The target was a probable manganese-dependent inorganic pyrophosphatase, a type of enzyme that splits pyrophosphate into phosphate.

Target sequence: MSILVFGHKNPDTDTICSAIAYAELKGKLGKDVKAVRLGEVNEETKFVLDYFKVEKPELIESVSGKEIMLVDHNERTQTADGFEEAKVLELVDHHRISNFNVDEPLYVRMEPVGCTATIILKLFKENNLLPEPTTAGLMLSAIVSDTLLFKSPTCTGCDVKAGKELAEIAGVNVEEYGLEMLKAGTALGGKSESELINMDMKIFEVDGSKIGVAQVNTVNEAELLERKEKLLAEINNIINKEGLKFFIFAITNILSNDSTGIVAGDGNAVIEKAFNEKIDNNLIALKGVVSRKKQIIPPLTKAIQEA

Its site included a polar cluster of histidines and aspartates, several exposed hydrophobic side chains and a lysine-rich stretch. The binder was a 67-residue minibinder with three helices.

Starting binder: QSMSVFKQRILRLKHKLERHGYKFDEDNNLVNGDKDNPFFVKFQEALRALDDDDEGFIAFLRDIFLS

Structure prediction before any mutation:
Amino acid sequence: MSILVFGHKNPDTDTICSAIAYAELKGKLGKDVKAVRLGEVNEETKFVLDYFKVEKPELIESVSGKEIMLVDHNERTQTADGFEEAKVLELVDHHRISNFNVDEPLYVRMEPVGCTATIILKLFKENNLLPEPTTAGLMLSAIVSDTLLFKSPTCTGCDVKAGKELAEIAGVNVEEYGLEMLKAGTALGGKSESELINMDMKIFEVDGSKIGVAQVNTVNEAELLERKEKLLAEINNIINKEGLKFFIFAITNILSNDSTGIVAGDGNAVIEKAFNEKIDNNLIALKGVVSRKKQIIPPLTKAIQEA
Amino acid sequence: QSMSVFKQRILRLKHKLERHGYKFDEDNNLVNGDKDNPFFVKFQEALRALDDDDEGFIAFLRDIFLS
């Protein structure tokens, strides 16, 4: 039976990638250790696994009756179901110790650094080993994720040194790859049109007219504008359901500080007046507009009242 | 139930910092450590802005989290 190594519930890039890296280390030391996960990988982690062509670990629901190794967590509320019926062999972590209790001695490696993968690289080197290039890429990704490309107050000099070394092994530029990875975590492609519109939607009543304004922030407005017709269909469904006079779905590019509005309903003249812009094919350019509260609602309110 | 990806990332970052021993009060003010650190100044503004203050939220995302 393989020993299971895993990170915490609601996994992040460190927890997934550190489990894989630790399993590789143990395999190089002659141990049969398998990485598993306690939940779905997020968009950032999906990008990482796809980039390095690594399959996500198997999902496991209970560790009852298993021998286990913990990475990147120690708190009981963060770890697997069946923990009390498992034999804990090892713990490698960089967080506070809290609500952790075991009945038998175990190996514990704890360091106040910014990422579990930083500790795992030290463990590779202490055993006169290095991670394979793909695993080094995963470990770099863990460090970039946890330290926000070395900007987090939890980042240490050890994390910076480890990240640079791992990038060299993996054959990537740390700054270019790291920024691409962090941006991928903001991807909206996995959300339905209904989810996107309802994510941050408000209904306002002005002079007896009900209007809807929803907003999403993005680094890539094109991924949403490609879906314009499907978004528009959902917007029209909401107009009919809620009895709205008109609706604006603001797609805000947080890099440029500009928005593009998808508009529907019986309000084009009011909308064009409010923003001094033309609507073309249900789109309006809202240059310099990022705030619904300060820059969208006030001019709409004025335009409605003056009509 | 839906929450924007950016707001989720800010809240997950808060939880991560708490597991490193940082503490925030009920108004999301840092109560230990270097509260004058530019990262924490911007991060506290982003936490307080989760509901309505798009400027502080966007500034943090662009300057600290995405650049």

All structures and outcomes came from computational prediction, and nothing was measured at the bench. Each variant was made from the best design so far, called the template, and compared with it.

Variant 1 was S2->Q + R9->Q. Binder S2, in the opening loop, touched target M199. R9, in helix 1, formed a salt bridge with target E44, hydrogen-bonded to the L182 backbone and touched G185. The pair was predicted to be harmless but no improvement, so the template stayed. Q2 lay against target E195, and Q9 bonded to the G185 backbone, suggesting that the E44 salt bridge was dispensable.

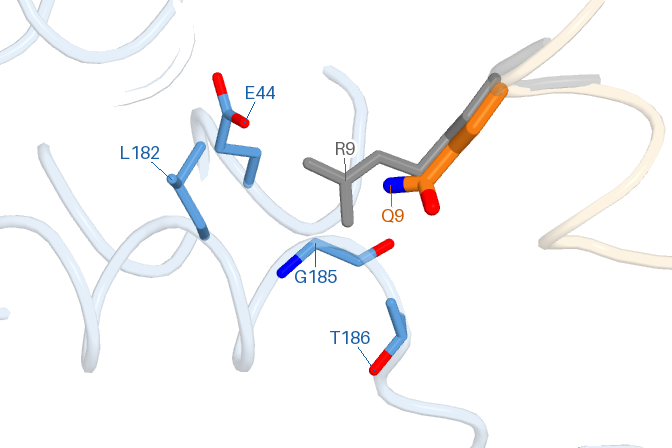
Binder R9->Q, with the old side chain in gray, the new one in orange and target E44, L182, G185 and T186 in blue. Throughout, dashed lines are the polar contacts of just the one model drawn; a bond that most other predictions lack is treated as absent in the text.

Variant 2, R9->Y + F39->L, replaced the same arginine along with F39, whose ring in helix 2 rested on target L148 and P153. It was expected to hurt badly and was dropped. No reliable pose emerged. Leucine may have covered that hydrophobic patch less well, but its effect could not be separated from the tyrosine's.

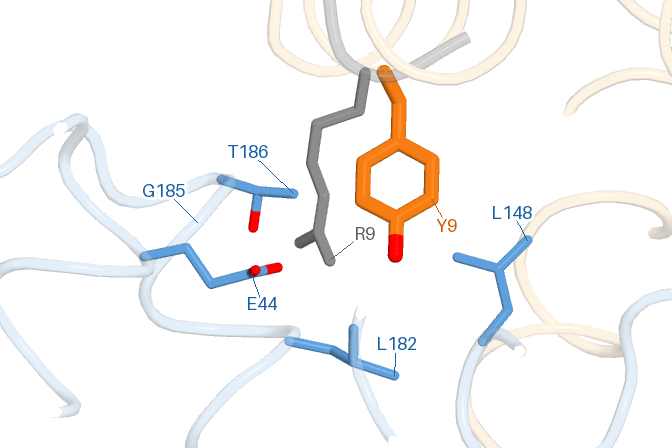
Binder R9->Y beside target E44, L148, L182, G185 and T186.

Variant 3 carried V5->P alone, at the start of helix 1, where valine touched target T186. This was predicted to be helpful, and it became the template. Proline kept that contact and also reached target L188 and K191. Proline is often comfortable in a helix's first turn, so it probably added contact at little structural cost.

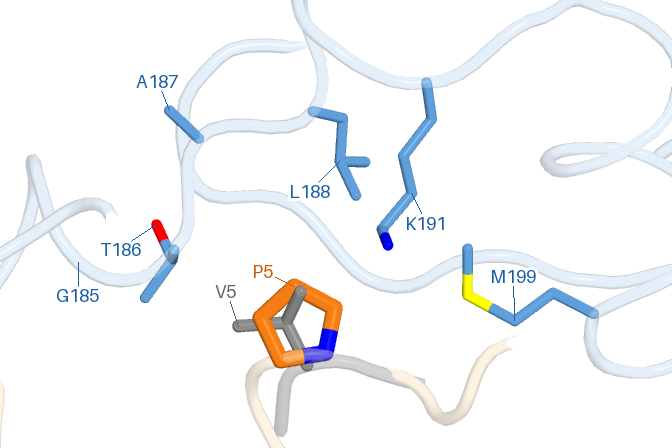
Binder V5->P among target G185, T186, A187, L188, K191 and M199.

Variant 4 was R12->E + F65->Q. In helix 1, R12 only grazed target N42, whereas F65 in helix 3 nestled among target L182, K183, T186, V219 and I254. The combination was predicted to be very harmful and was discarded. The binder could not be placed with confidence. A polar amide in a largely hydrophobic pocket was a plausible cause, although the charge reversal could also have contributed.

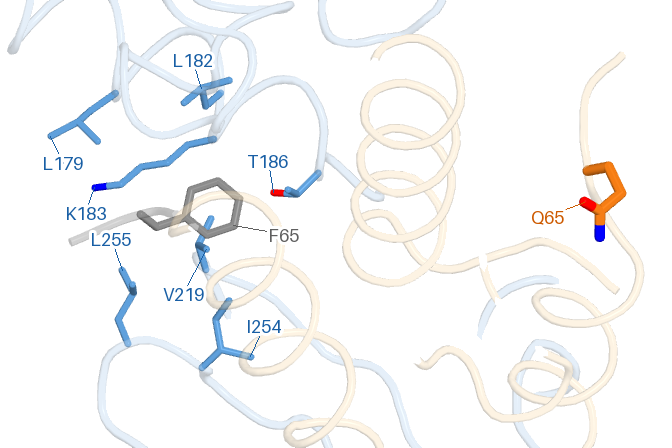
Binder F65->Q, laid onto the template's pose, with target L182, K183, T186, V219 and I254.

Variant 5 made the single mutation E18->M in helix 1, where the glutamate's backbone hydrogen-bonded to target R96. It was expected to hurt severely, and the template stood. There was no dependable pose, and a backbone contact did not explain why this side chain mattered.

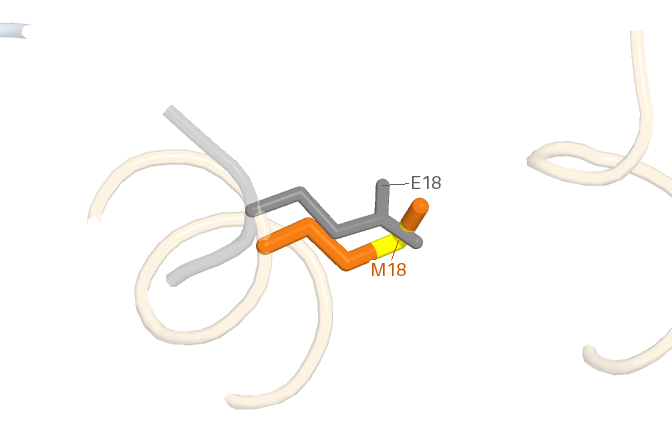
Binder E18->M, laid onto the template's pose, with no target residue close enough to draw.

Variant 6 combined F6->T + R48->K. F6 in helix 1 lay against target T186, N217, T218 and I254, while R48 in helix 2 had no lasting target contact. The mutations were expected to help, and both entered the template. T6 retained contact with target T186, and K48 still had no steady partner. Binder F57 and I58 now met target N217, so removing the bulky ring may have let helix 3 settle closer, though neither mutation was tested alone.

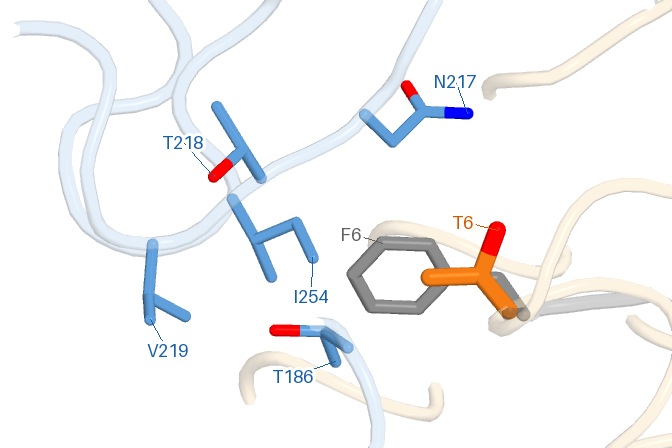
Binder F6->T with target T186, N217, T218, V219 and I254.

Variant 7 was R12->Y + D54->T. Binder R12 still brushed target N42, and D54, in the loop before helix 3, sat near the like-charged target D200. The pair was predicted to be strongly harmful and was not kept. Y12 hydrogen-bonded to target D12, while T54 only skimmed target N217 and V290. Binder P5, F39 and E55 lost their contacts with target T186, K151 and V290, respectively. Those losses may have outweighed both the new bond and any relief from repulsion.

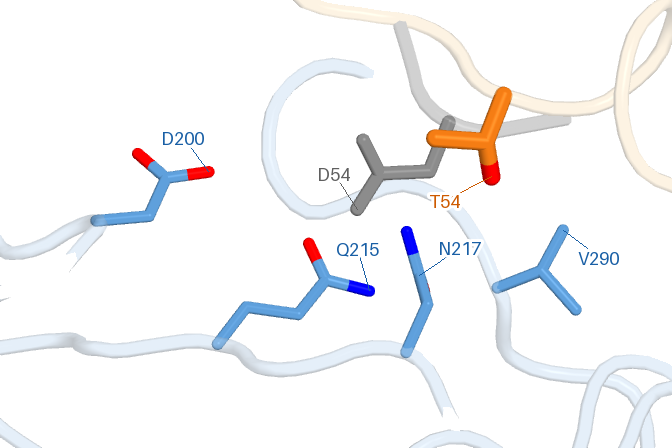
Binder D54->T near target D200, Q215, N217 and V290.

Variant 8 introduced R9->K + F39->Y. Binder R9 paired with target E44, and F39 covered target L148, K151, S152 and P153. Although chemically conservative, these changes were expected to hurt greatly and were set aside. No trustworthy pose was available. As in variant 2, positions 9 and 39 had changed together, and the earlier tolerance of Q9 pointed tentatively to F39 as the sensitive one.

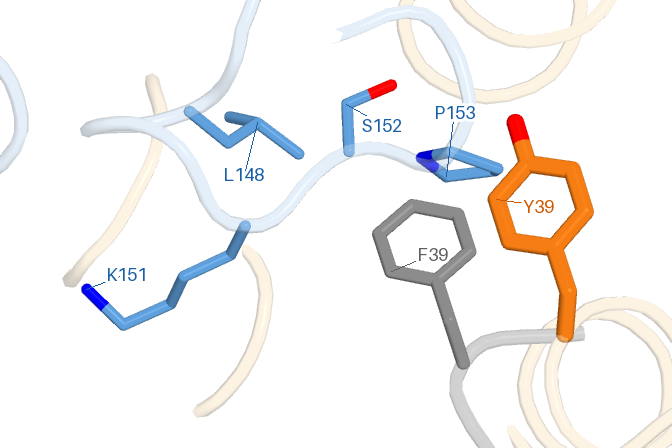
Binder F39->Y, laid onto the template's pose, with target L148, K151, S152 and P153.

Variant 9 was R9->F + F40->L. R9 had its salt bridge to target E44, and F40 in helix 2 touched target P153. Predicted to be helpful, the pair was carried forward. F9 leaned on target L148, and L40 kept the P153 contact. Binder H20, Y22 and D52 gained contacts with target H95, P153 and K293, respectively, while binder E55 lost its salt bridge to target K294. Extra hydrophobic cover on L148 may have been worth more than the E44 ion pair, but the gain could not be assigned to either mutation.

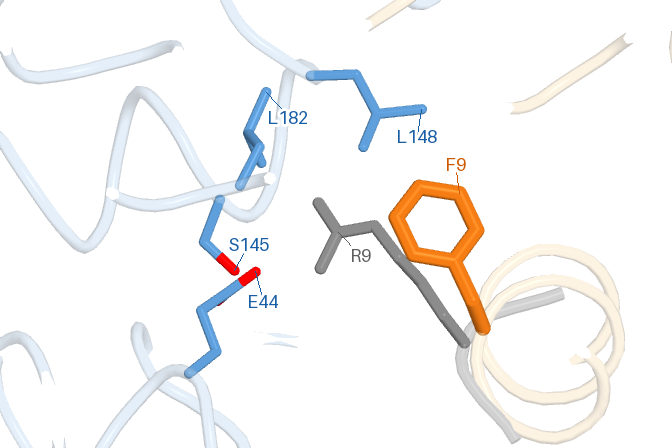
Binder R9->F beside target E44, S145, L148 and L182.

Variant 10, Q1->D, changed the binder's first residue, which had no persistent partner on the target. It was predicted to be neutral, leaving the template unchanged. Aspartate found no partner either, as might be expected of a loose chain end.

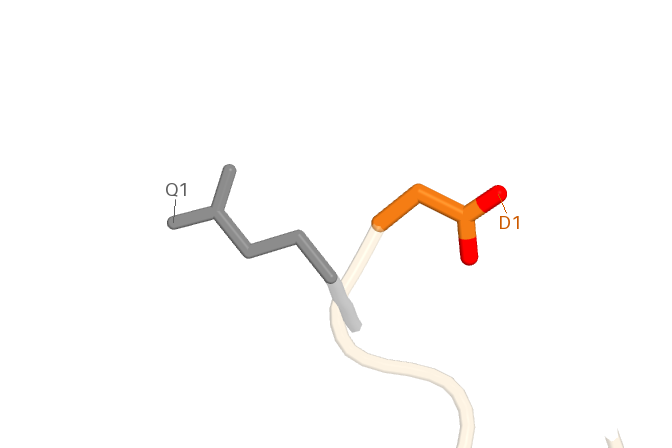
Binder Q1->D, with the old binder laid onto the new pose and no target residue near enough to draw.

Variant 11 paired F39->Y + R62->K. F39 sat over target L148 and K151 through P153, and R62 in helix 3 lay along target I254, L255 and N257. The variant was predicted to be very harmful and was dropped. Y39 no longer touched target K151. K62 bonded to the backbone of target L255 but missed I254 and N257, and binder K16 lost its salt bridge to target D12. The added hydroxyl, the shorter basic side chain or both may have disturbed the fit.

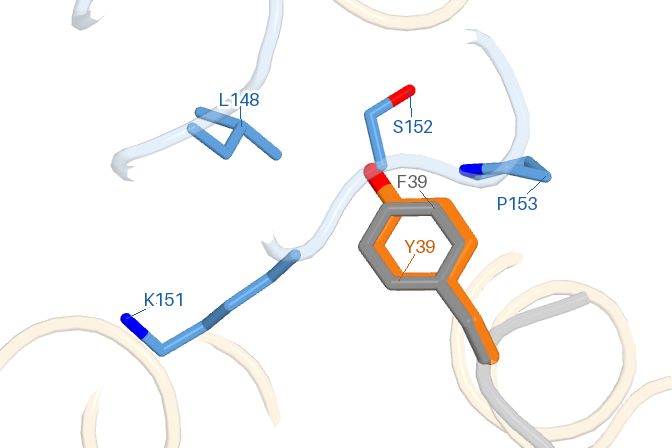
Binder F39->Y with target L148, K151, S152 and P153.

Variant 12 was R19->T + F39->W. From helix 1, R19 hydrogen-bonded to target H8, H95 and the D72 backbone, touched Q78 and shared a backbone bond with R96. F39 occupied its usual patch. These mutations were expected to hurt and were not adopted. T19 kept only a contact with target H95 and the R96 backbone bond, while W39 missed target K151. Threonine was probably too short to sustain arginine's polar network, though the larger ring may have shared the blame.

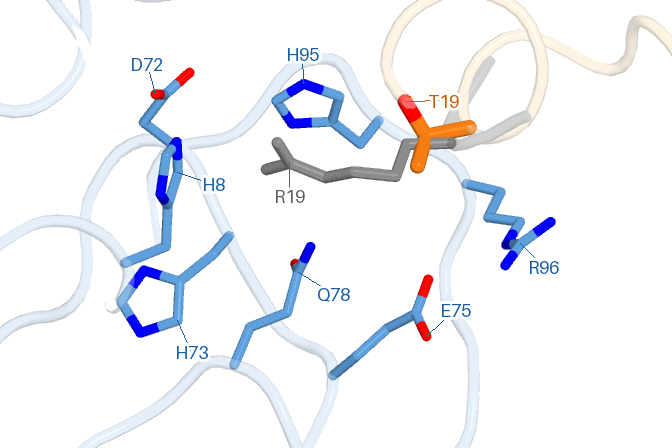
Binder R19->T among target H8, D72, H73, E75, Q78, H95 and R96.

Variant 13 carried H20->A + F65->L. H20 in helix 1 hydrogen-bonded to target H94 and touched H95 and T154. F65 filled the pocket of target L182, K183, T186, V219, I254 and L255. The pair was predicted to be harmful, so the template remained. A20 made only glancing contact, and L65 no longer reached target T186, V219 or L255. Both smaller side chains likely left useful surface uncovered.

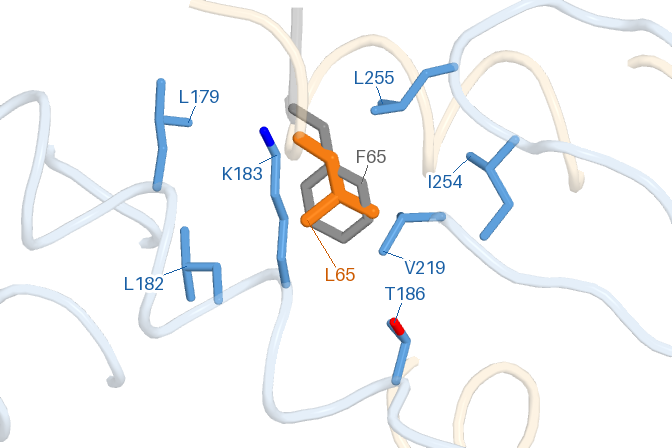
Binder F65->L with target L182, K183, T186, V219, I254 and L255.

Variant 14 was L17->Y + E55->Q. L17 in helix 1 lightly touched target S152, P153 and T154. E55 in helix 3 sat near the acidic target D200, touched Q215, formed a salt bridge with R292 and bonded to the R292 and K293 backbones. The change was expected to hurt and was discarded. Y17 gained a hydrogen bond to target S152, but Q55 touched only target V290, and binder H20 lost its bond to target H94. Losing the charged network around R292 may have cost more than the tyrosine added.

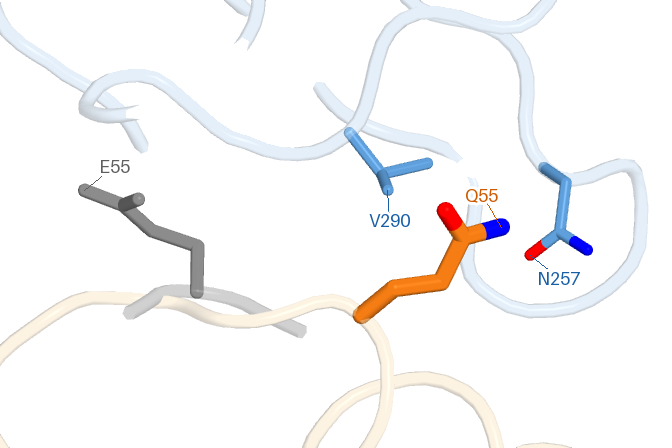
Binder E55->Q, with the old binder laid onto the new pose, near target N257 and V290.

The best design overall was variant 9, carrying V5->P + F6->T + R9->F + F40->L + R48->K. Its modelled interface was confident, and it was predicted to be far better than the start.

Final binder: QSMSPTKQFILRLKHKLERHGYKFDEDNNLVNGDKDNPFLVKFQEALKALDDDDEGFIAFLRDIFLS

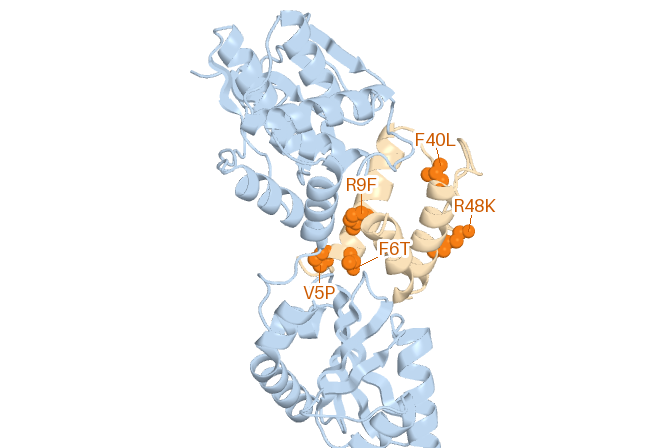
The final complex, with the target in pale blue, the binder in pale orange and side chains that differ from the start as orange spheres.

The predictions favored a binder that covered two hydrophobic areas. Binder F9, L13, F39 and L40 gathered around target L148 and P153, while binder F65 filled the pocket lined by target L182, V219 and I254, with binder R62 alongside. Near target T186, they favored proline at binder position 5 and, in a paired change, the smaller threonine at 6.

The polar regions favored side chains with suitable reach and charge: binder K16 for target D12 and D146, binder R19 and H20 for the target histidines, and acidic binder residues 52 to 55 for target K202 and R292 through K294. The predictions argued against methionine in place of binder E18, for reasons the contacts left unclear. They also disfavored every variant that replaced binder F39, F65 or R12, and those that shortened R19, H20 or R62 or neutralized E55, although these warnings all rested on paired mutations.